# Reading an antibody interface on the S1 domain of polyribonucleotide nucleotidyltransferase

The target is the S1 motif domain of polyribonucleotide nucleotidyltransferase, an RNA-degrading enzyme, from Streptococcus mutans serotype c. The site lies mostly on its beta strands and nearby loops, where charged side chains sit among hydrophobic ones.

Target sequence: GEIYEAEVVRIEKFGAFVHLFDKTDALVHISEIAWTRTNKVEDVLAVGDKVTVKVVKVDDKGRIDASMK

Starting antibody Fv: VH: EVQLVQSGAEVKKPGASVKVSCKASGYTFTRYFMHWVRQAPGQGLEWIGGILPKHPTLKYRQKFQGRVTMTADTSTSTVYMELSSLRSEDTAVYYCARELGDTQTEVELYGFDVWGQGTLVTVSS VL: DVQVTQSPSSLSASVGDRVTITCRSSQSSDEWYSPDSLSWYLHKPGKAPQLLIYEVSKRASGVPDRFSGSGSGTDFTLTISSLQPEDFATYYCMQLEYLSATFGQGTKVEIK

This is the structural model for those sequences.
């Protein structure tokens, strides 16, 4: 539920990985980039972009999902 | 020409540390993920960890967590891997490898396309 | 954690033979995993590993046409259509998640 300013560090077809703090990264899924449909992640995000994200869950493998919505 | 050139062979005693260097050339160092992989005698390839130079992003295989430190020096285009509390099982050839895909212009392509020549680390009493 | 299992562990073959190596991943599709994340490597003693195939089926630069990759989901195959003398080596598949790689245990291809 917390909000972070994050930096995009990796672009995938299914979303973007962002750096939150220390050694902690999260995934922003393509469906979580905007309220409108995003066709390709690379059309709206690039490595190095600063984005504001909210942590929305930590999965059973300890992986963090975040949203830009 | 894209190249990864590693530091020379090391002989260490149990309990010591080793720091292996990997100097990159021929490409934009900060735009590619870098990984360390080792092969012990008679064994397969084993991933140790990965790092994106200039970014705080890194990840180690859990078995090495607490014993491995990876760093990058962007002024010399060099990645380092330091492994501490060495034991005989750490005897291996250590490779650095570049992950395919320019992080600024490409989506991930999944593969290690350029490898260093390898560094033999021997741990013996 | 992801487990990657190759089959067979070793095989003997003659020049000209068709060779098939399989790789099975315990990882299935989810939000953090791409089924396209599998690659194949050739490794000879005293040499660095060499990338053969990335993204399941794409040949790396300079890799001969006799090497091909296929598969989907959790099951993947490397095929060498006509084995050449320089192809006797150990082959590895690797699955790459975000900053986390897992190699199969390897398949040694030996001359019969």
């Amino acid at each position: 539920g917390e909000i972070y300013e994050a930096e995009v560090v990796r672009i995938e077809k299914f979303g973007a990985f962002v750096h939150l703090f220390d050694k902690t990264d999260a995934l922003v899924h393509i469906s979580e980039i905007a309220w409108t449909r995003t066709n390709k992640v690379e059309d709206v995000l690039a490595v190095g972009d600063k984005v504001t994200v909210k942590v929305v869950k930590v999965d059973d493998k300890g992986r963090i999902d975040a949203s830009m919505k | 020409e894209v190249q990864l050139v590693q530091s020379g062979a090391e002989v260490k005693k149990p309990g010591a540390s080793v720091k292996v260097s990997c100097k990159a050339s021929g490409y934009t160092f900060t735009r590619y993920f870098m990984h360390w992989v080792r092969q012990a005698p008679g064994q397969g390839l084993e991933w140790i960890g990965g790092i994106l130079p200039k970014h705080p992003t890194l990840k180690y295989r859990q078995k090495f967590q607490g014993r491995v430190t990876m760093t990058a020096d962007t002024s010399t285009s060099t990645v380092y891997m330091e492994l501490s509390s060495l034991r005989s099982e750490d005897t291996a050839v250590y490779y650095c490898a570049r992950e395919l895909g320019d992080t600024q212009t490409e989506v991930e392509l999944y593969g290690f396309d350029v490898w260093g020549q390898g560094t033999l680390v021997t741990v013996s009493s | 954690d992801v487990q990657v299992t190759q089959s067979p562990s070793s095989l003997s073959a003659s020049v000209g033979d068709r060779v098939t190596i399989t790789c099975r991943s315990s990882q299935s599709s989810d939000e953090w995993y791409s089924p396209d994340s599998l690659s194949w490597y050739l490794h000879k003693p005293g040499k660095a590993p060499q990338l053969l195939i990335y993204e399941v089926s794409k040949r790396a630069s300079g890799v001969p046409d006799r090497f091909s990759g296929s598969g989907s989901g959790t099951d993947f195959t490397l095929t060498i259509s006509s084995l050449q003398p320089e192809d006797f080596a150990t082959y590895y598949c690797m699955q790459l998640e975000y900053l986390s790689a897992t190699f199969g245990q390897g398949t040694k291809v030996e001359i019969k």

All structures and binding outcomes here are computational predictions, not measurements. Antibody residues are marked HC (heavy chain) or LC (light chain) and numbered sequentially along each chain; unmarked residues belong to the target. Each variant is built on, and compared with, the best design so far: the incumbent.

## HC Pro56Gly/LC Trp32Glu

HC Pro56, in CDR-H2, rests against His19. LC Trp32, in CDR-L1, nestles among Phe17, Ala26, Leu27, Arg63 and Ile64 and hydrogen-bonds to Asp65. With glycine and glutamate in their places, predicted affinity is lower.

The variant has no reliable modelled pose. Trading a large ring for an acid near Asp65 is a plausible cause, though the mutations are not tested separately.

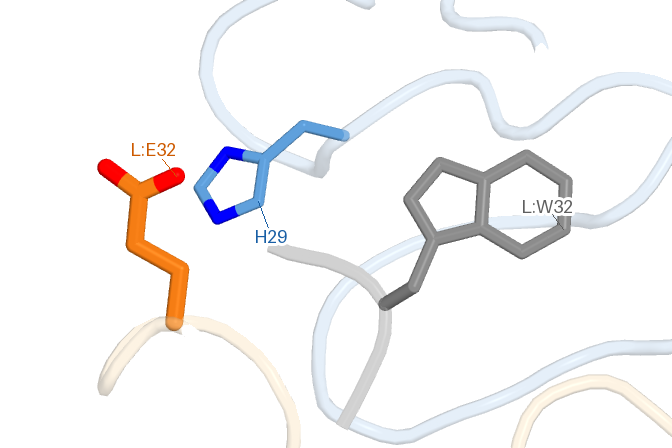
LC Trp32Glu near His29, with the old binder overlaid on the new pose (old side chain gray, new orange, target blue). Dashes in these pictures mark polar contacts in a single prediction; the text follows the consensus of the predictions, so the two can differ.

## HC Gly101Lys/Thr103Val

In CDR-H3, HC Gly101 has no stable target contact, while HC Thr103 leans on Val47. The lysine and valine variant is predicted to bind better and becomes the incumbent.

HC Lys101 lies along Arg10, hydrogen-bonds to the Ile11 backbone and forms a salt bridge with Glu12. HC Val103 contacts Arg10 and Val47 and pairs its backbone with that of Ile11. This grip on the strand probably outweighs the salt bridge lost between HC Glu108 and Arg10.

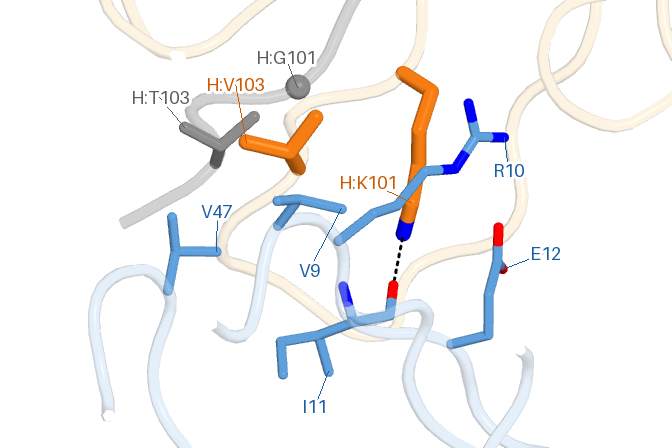
HC Gly101Lys/Thr103Val with Arg10, Ile11, Glu12 and Val47.

## HC His55Arg/LC Leu99Ile

HC His55, in CDR-H2, hydrogen-bonds to Glu7 and sits against Val9. LC Leu99, in CDR-L3, only grazes Asp25. Substituting arginine and isoleucine is expected to hurt.

HC Arg55 forms a salt bridge with Glu7 and a hydrogen bond to His19, but leaves Val9, and LC Ile99 makes no lasting contact. HC Pro56 and HC Leu58 also lose their packing, suggesting that the longer side chain unsettles CDR-H2.

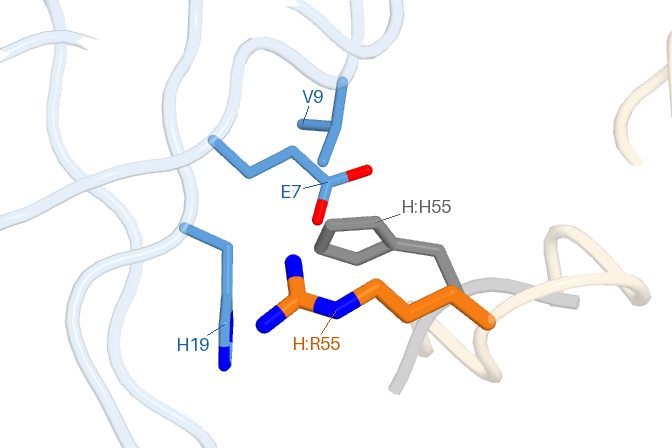
HC His55Arg with Glu7, Val9 and His19.

## HC Lys101Glu/LC Trp32Ser

This variant reverses the charge facing Glu12 and swaps the ring beside Phe17 and Leu27 for a small polar group. Predicted affinity is far lower.

No dependable pose emerges. Repulsion from Glu12 and an uncovered hydrophobic patch could both contribute.

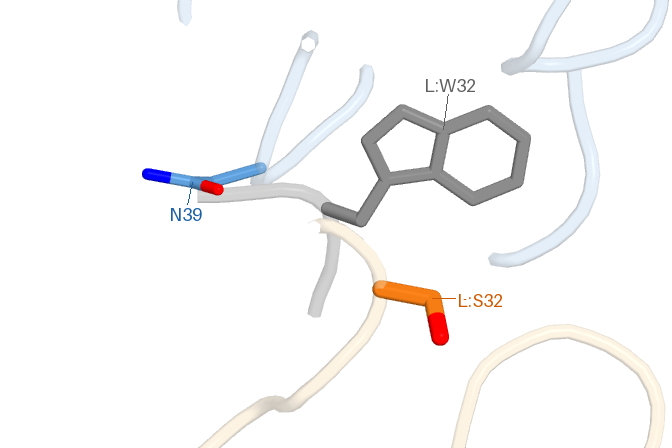
LC Trp32Ser near Asn39, with the old binder overlaid on the new pose.

## HC Gln104Glu/Tyr110Asp

Acids replace HC Gln104, which contacts Val47, and HC Tyr110, which brushes Arg10, Glu12 and Phe14. This CDR-H3 pair is predicted to be strongly deleterious.

The pose is too uncertain to read. Added negative charge may be unwelcome beside hydrophobic Val47 and acidic Glu12.

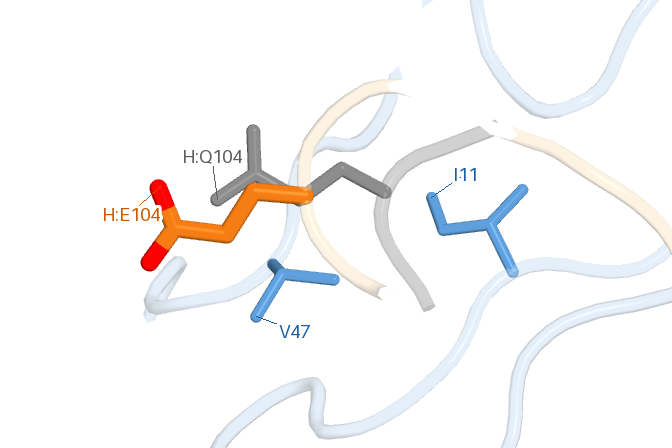
HC Gln104Glu with Ile11 and Val47.

## HC Thr105Phe/Glu106Tyr

In CDR-H3, HC Thr105 skims Ile11 and Glu42. HC Glu106 contacts Glu12, Lys13 and Glu42, whose negative charge lies close to its own. Making both aromatic is predicted to be neutral, and the incumbent stays.

HC Phe105 remains peripheral. HC Tyr106 removes the charge conflict, reaches Lys40 and adds a backbone hydrogen bond with Lys13. Losses elsewhere, including LC Trp32 packing against Phe17 and Ala26, may cancel those gains.

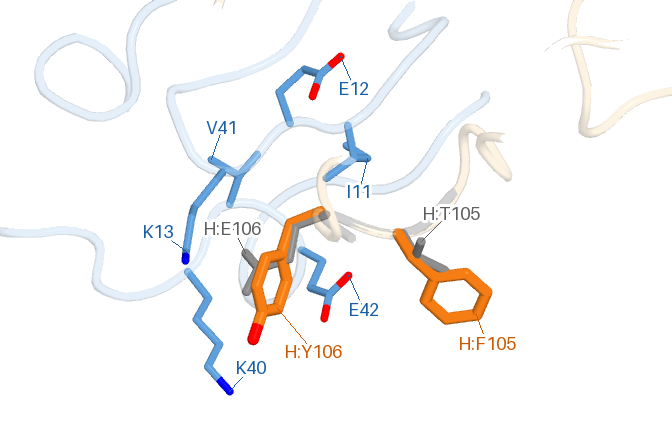
HC Thr105Phe/Glu106Tyr with Ile11, Glu12, Lys13, Lys40 and Glu42.

## HC Lys101Gly/LC Trp32Arg

HC Lys101, which spans Arg10 to Glu12, returns to glycine, and arginine replaces the tryptophan on the hydrophobic patch. The variant is predicted to bind far worse.

HC Gly101 holds nothing steadily. LC Arg32 forms a salt bridge with Asp65 and a hydrogen bond to the Ile64 backbone, but gives up Phe17 and Ala26 and brings positive charge near Arg63. The new polar bonds apparently cannot repay the combined losses.

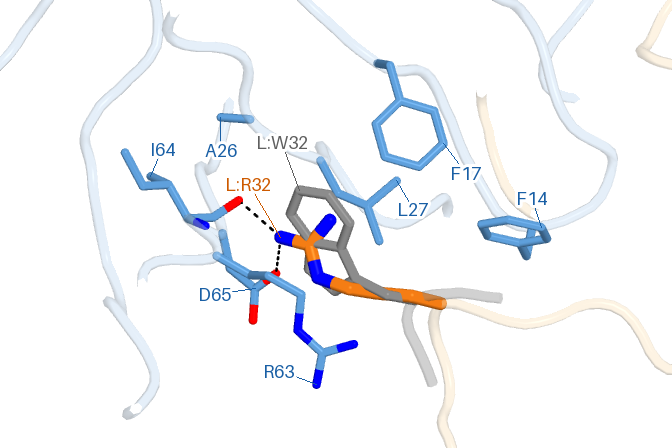
LC Trp32Arg with Phe17, Leu27, Arg63, Ile64 and Asp65.

## HC Gln104Thr/Glu106Ser

Shorter, uncharged side chains replace HC Gln104, against Val47, and HC Glu106, beside Glu12, Lys13 and Glu42. Predicted affinity is higher, making this the incumbent.

HC Thr104 keeps the Val47 contact, and HC Ser106 hydrogen-bonds to Glu42. Relief of repulsion is a reasonable explanation, but the tyrosine variant also removes that charge without a net gain, so small size or the threonine may matter too.

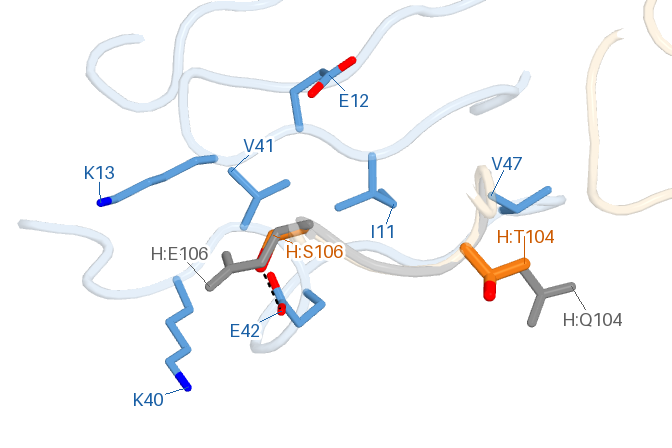
HC Gln104Thr/Glu106Ser with Glu12, Lys13, Glu42 and Val47.

## HC Leu52Asp/Ser106Gly

Aspartate replaces HC Leu52, a CDR-H2 residue just within reach of Val9, and glycine replaces the serine bonded to Glu42. Predicted affinity is about the same, so neither is adopted here.

HC Asp52 sits near the like-charged Asp25, and HC Gly106 loses the Glu42 bond. The pose shifts, bringing HC Arg31 to the Val47 backbone and HC Phe33 onto Val9, which may compensate.

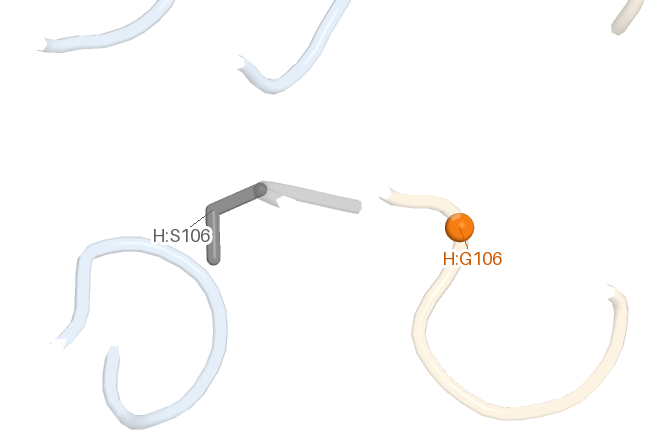
HC Ser106Gly, with the old binder overlaid on the new pose and no target residue close enough to draw.

## HC Phe33Tyr/Leu58Thr

HC Phe33, in CDR-H1, lightly touches Arg10, and HC Leu58, in CDR-H2, lies against Lys23. Changing them to tyrosine and threonine is predicted to be deleterious.

HC Tyr33 settles onto Arg10 while HC Lys101 loses its packing there, and HC Thr58 hardly reaches Lys23. Since CDR-H2 also gains bonds to Glu7, the contacts give no clear explanation.

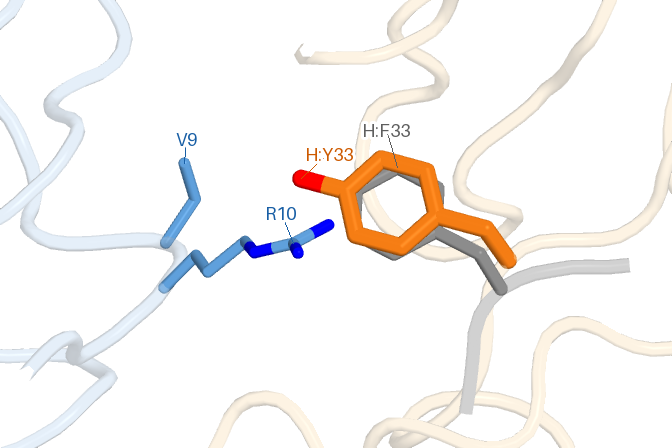
HC Phe33Tyr with Val9 and Arg10.

## HC Phe33Tyr/Lys101Trp

The same tyrosine mutation beside Arg10 now accompanies tryptophan in place of the lysine that engages Arg10, Ile11 and Glu12. This combination is expected to hurt badly.

There is no trustworthy pose to inspect. Tryptophan cannot form the Glu12 salt bridge, and its rigid bulk may fit poorly where a flexible chain lay.

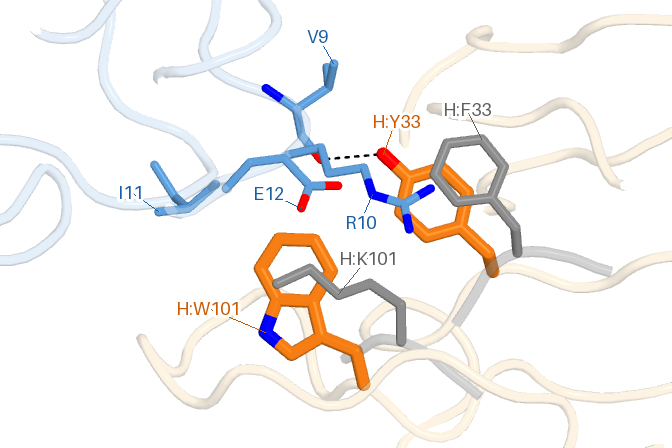
HC Phe33Tyr/Lys101Trp with Val9, Arg10, Ile11 and Glu12.

## HC Leu52Asp/Pro56Gly

Two earlier CDR-H2 mutations meet, replacing the leucine that grazes Val9 and the proline against His19. The pair is predicted to be beneficial and is carried forward.

Neither new residue looks helpful locally: HC Asp52 is near acidic Asp25, and HC Gly56 merely brushes Lys23. However, HC His55 regains its hydrogen bond to Glu7, and HC Thr57 gains one to Asp25. Glycine's backbone freedom may let the loop seat these neighbours better. In hindsight, LC Trp32Glu looks the likelier liability in the first variant.

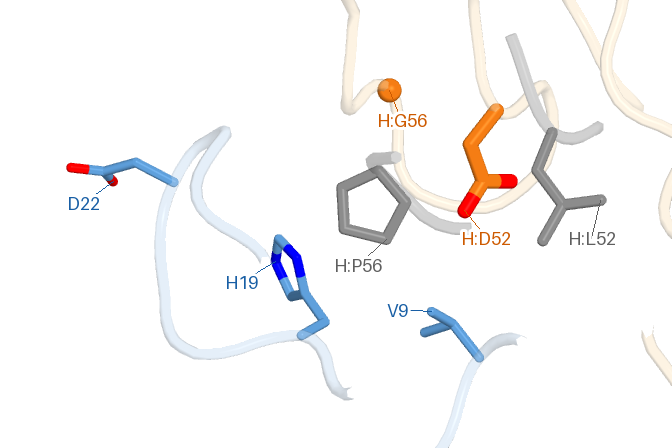
HC Leu52Asp/Pro56Gly with Val9, His19 and Asp22.

## HC Phe33Glu/LC Tyr33Asp

HC Phe33 now rests on Arg10, while LC Tyr33, in CDR-L1, skims Phe14. With both rings exchanged for acids, the antibody is predicted to bind worse.

HC Glu33 adds a salt bridge to Arg10, and LC Asp33 stays marginal. Meanwhile, HC Thr57 loses its bond to Asp25. The new charge pair may not cover that loss and the cost of stripping water from a carboxylate.

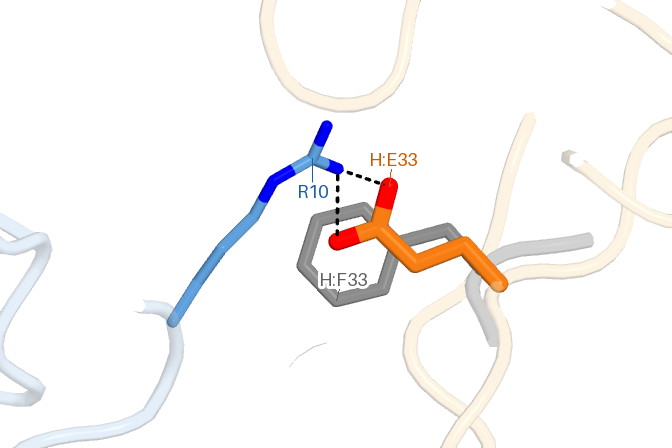
HC Phe33Glu with Arg10.

## HC His55Tyr/Val103Ile

HC His55 engages Glu7 and Val9, and HC Val103 lies against Arg10 while pairing with the Ile11 backbone. When they grow to tyrosine and isoleucine, predicted affinity is much lower.

HC Tyr55 retains the histidine's contacts and adds His19. HC Ile103, however, loses the backbone pairing, and HC Lys101 loses its bonds to Ile11 and Glu12. Even one extra carbon may pry CDR-H3 off the strand, although the tyrosine could share responsibility.

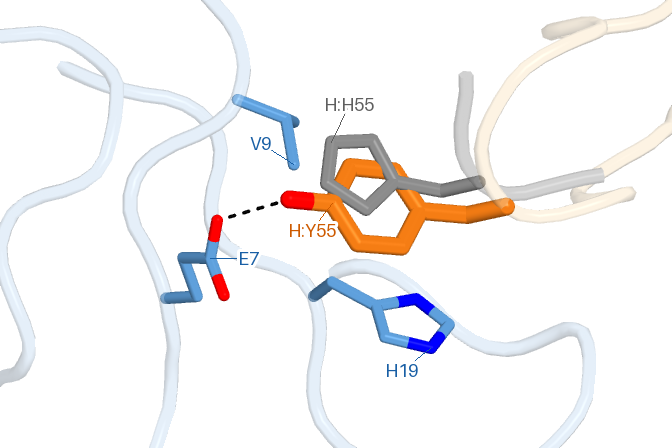
HC His55Tyr with Glu7, Val9 and His19.

## HC Leu58Gln/Val103Gln

Glutamine replaces both HC Leu58, now only loosely touching Lys23, and HC Val103, against Arg10 and Ile11. The change is expected to hurt.

HC Gln58 hydrogen-bonds to Lys23. HC Gln103 still contacts Arg10, but its backbone bond to Ile11 disappears, as do the polar bonds of HC Lys101. The resemblance to the isoleucine variant suggests that space here is tight.

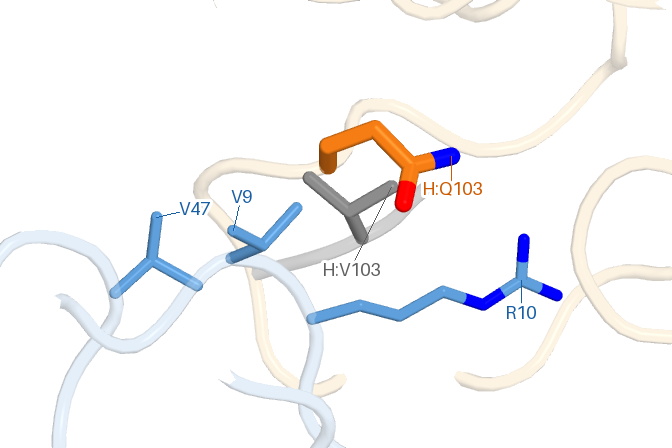
HC Val103Gln with Val9, Arg10 and Val47.

## HC Glu99Gly/LC Trp32Arg

HC Glu99, in CDR-H3, forms a salt bridge with Arg10. It becomes glycine, while arginine again replaces the tryptophan beside Phe17 and Arg63. The variant is predicted to bind far worse.

Its pose is unresolved. Losing the salt bridge and the aromatic packing could each be costly, but their shares cannot be separated.

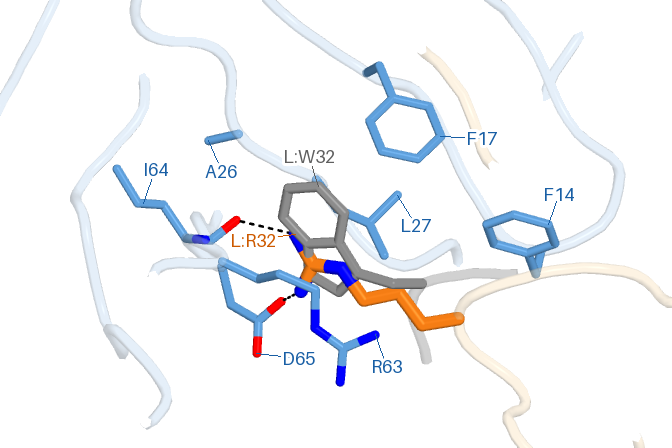
LC Trp32Arg with Phe17, Ala26, Leu27, Arg63 and Asp65.

## HC Phe33Tyr/LC Asp30Gln

HC Phe33, on Arg10, gains a hydroxyl, and glutamine replaces LC Asp30, the CDR-L1 salt-bridge partner of Arg63. The pair is predicted to be neutral, leaving the incumbent in place.

HC Tyr33 keeps the Arg10 packing, and LC Gln30 lies against Arg63 and hydrogen-bonds to it. Both seem adequate substitutes, which hints that the partner mutations drove the earlier HC Phe33Tyr outcomes, although the background has since changed.

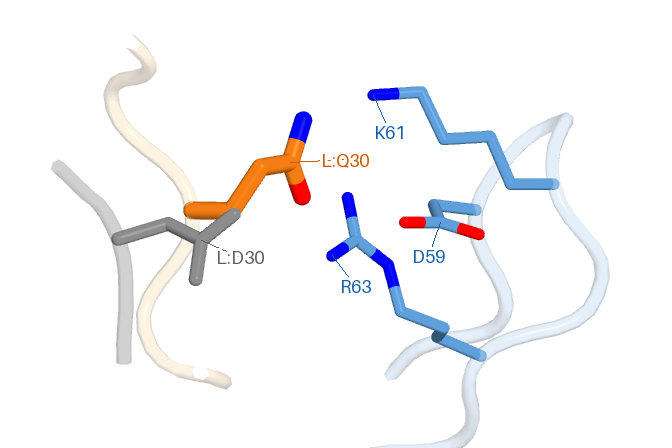
LC Asp30Gln with Asp59, Lys61 and Arg63.

## The resulting design

The best design overall carries HC Leu52Asp/Pro56Gly/Gly101Lys/Thr103Val/Gln104Thr/Glu106Ser and an unchanged light chain. It is predicted to bind far better than the starting antibody, and its interface is modelled with confidence.

Final sequence: VH: EVQLVQSGAEVKKPGASVKVSCKASGYTFTRYFMHWVRQAPGQGLEWIGGIDPKHGTLKYRQKFQGRVTMTADTSTSTVYMELSSLRSEDTAVYYCARELKDVTTSVELYGFDVWGQGTLVTVSS VL: DVQVTQSPSSLSASVGDRVTITCRSSQSSDEWYSPDSLSWYLHKPGKAPQLLIYEVSKRASGVPDRFSGSGSGTDFTLTISSLQPEDFATYYCMQLEYLSATFGQGTKVEIK

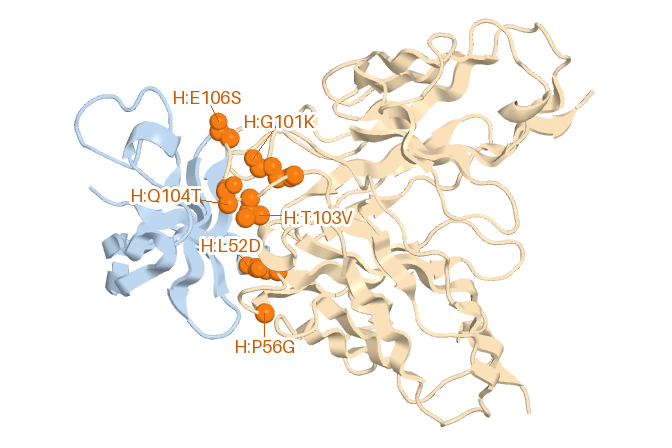
The whole final complex, with the target pale blue, the antibody pale orange and side chains that differ from the start as orange spheres.

## What this target wants from a binder

The predictions favor a CDR-H3 fitted closely to the strand from Arg10 to Glu12. That means a slender positive side chain at HC 101, a compact valine at HC 103 with its backbone paired to Ile11, and HC Glu99 opposite Arg10. Small, uncharged polar residues suit HC 104 and HC 106, facing Val47 and Glu42.

On the light chain, they favor LC Trp32, which covers the patch around Phe17 and Leu27 while hydrogen-bonding to Asp65. An acid or amide at LC 30 can meet Arg63. LC Tyr98, never varied, also contacts Arg10, Phe17 and Asp25. Elsewhere, the preferred arrangement has an aromatic ring at HC 33 against Arg10, and a glycine-containing CDR-H2 that presents HC His55 to Glu7 and HC Thr57 to His19 and Asp25.

The predictions disfavor replacing LC Trp32 or HC Lys101, enlarging HC His55 or HC Val103, and introducing acids at HC 104 and HC 110 together. Because every variant changes two residues, these position-level lessons remain inferences. Across the series, a new salt bridge does not by itself raise predicted affinity when packing or hydrogen bonds are lost around it.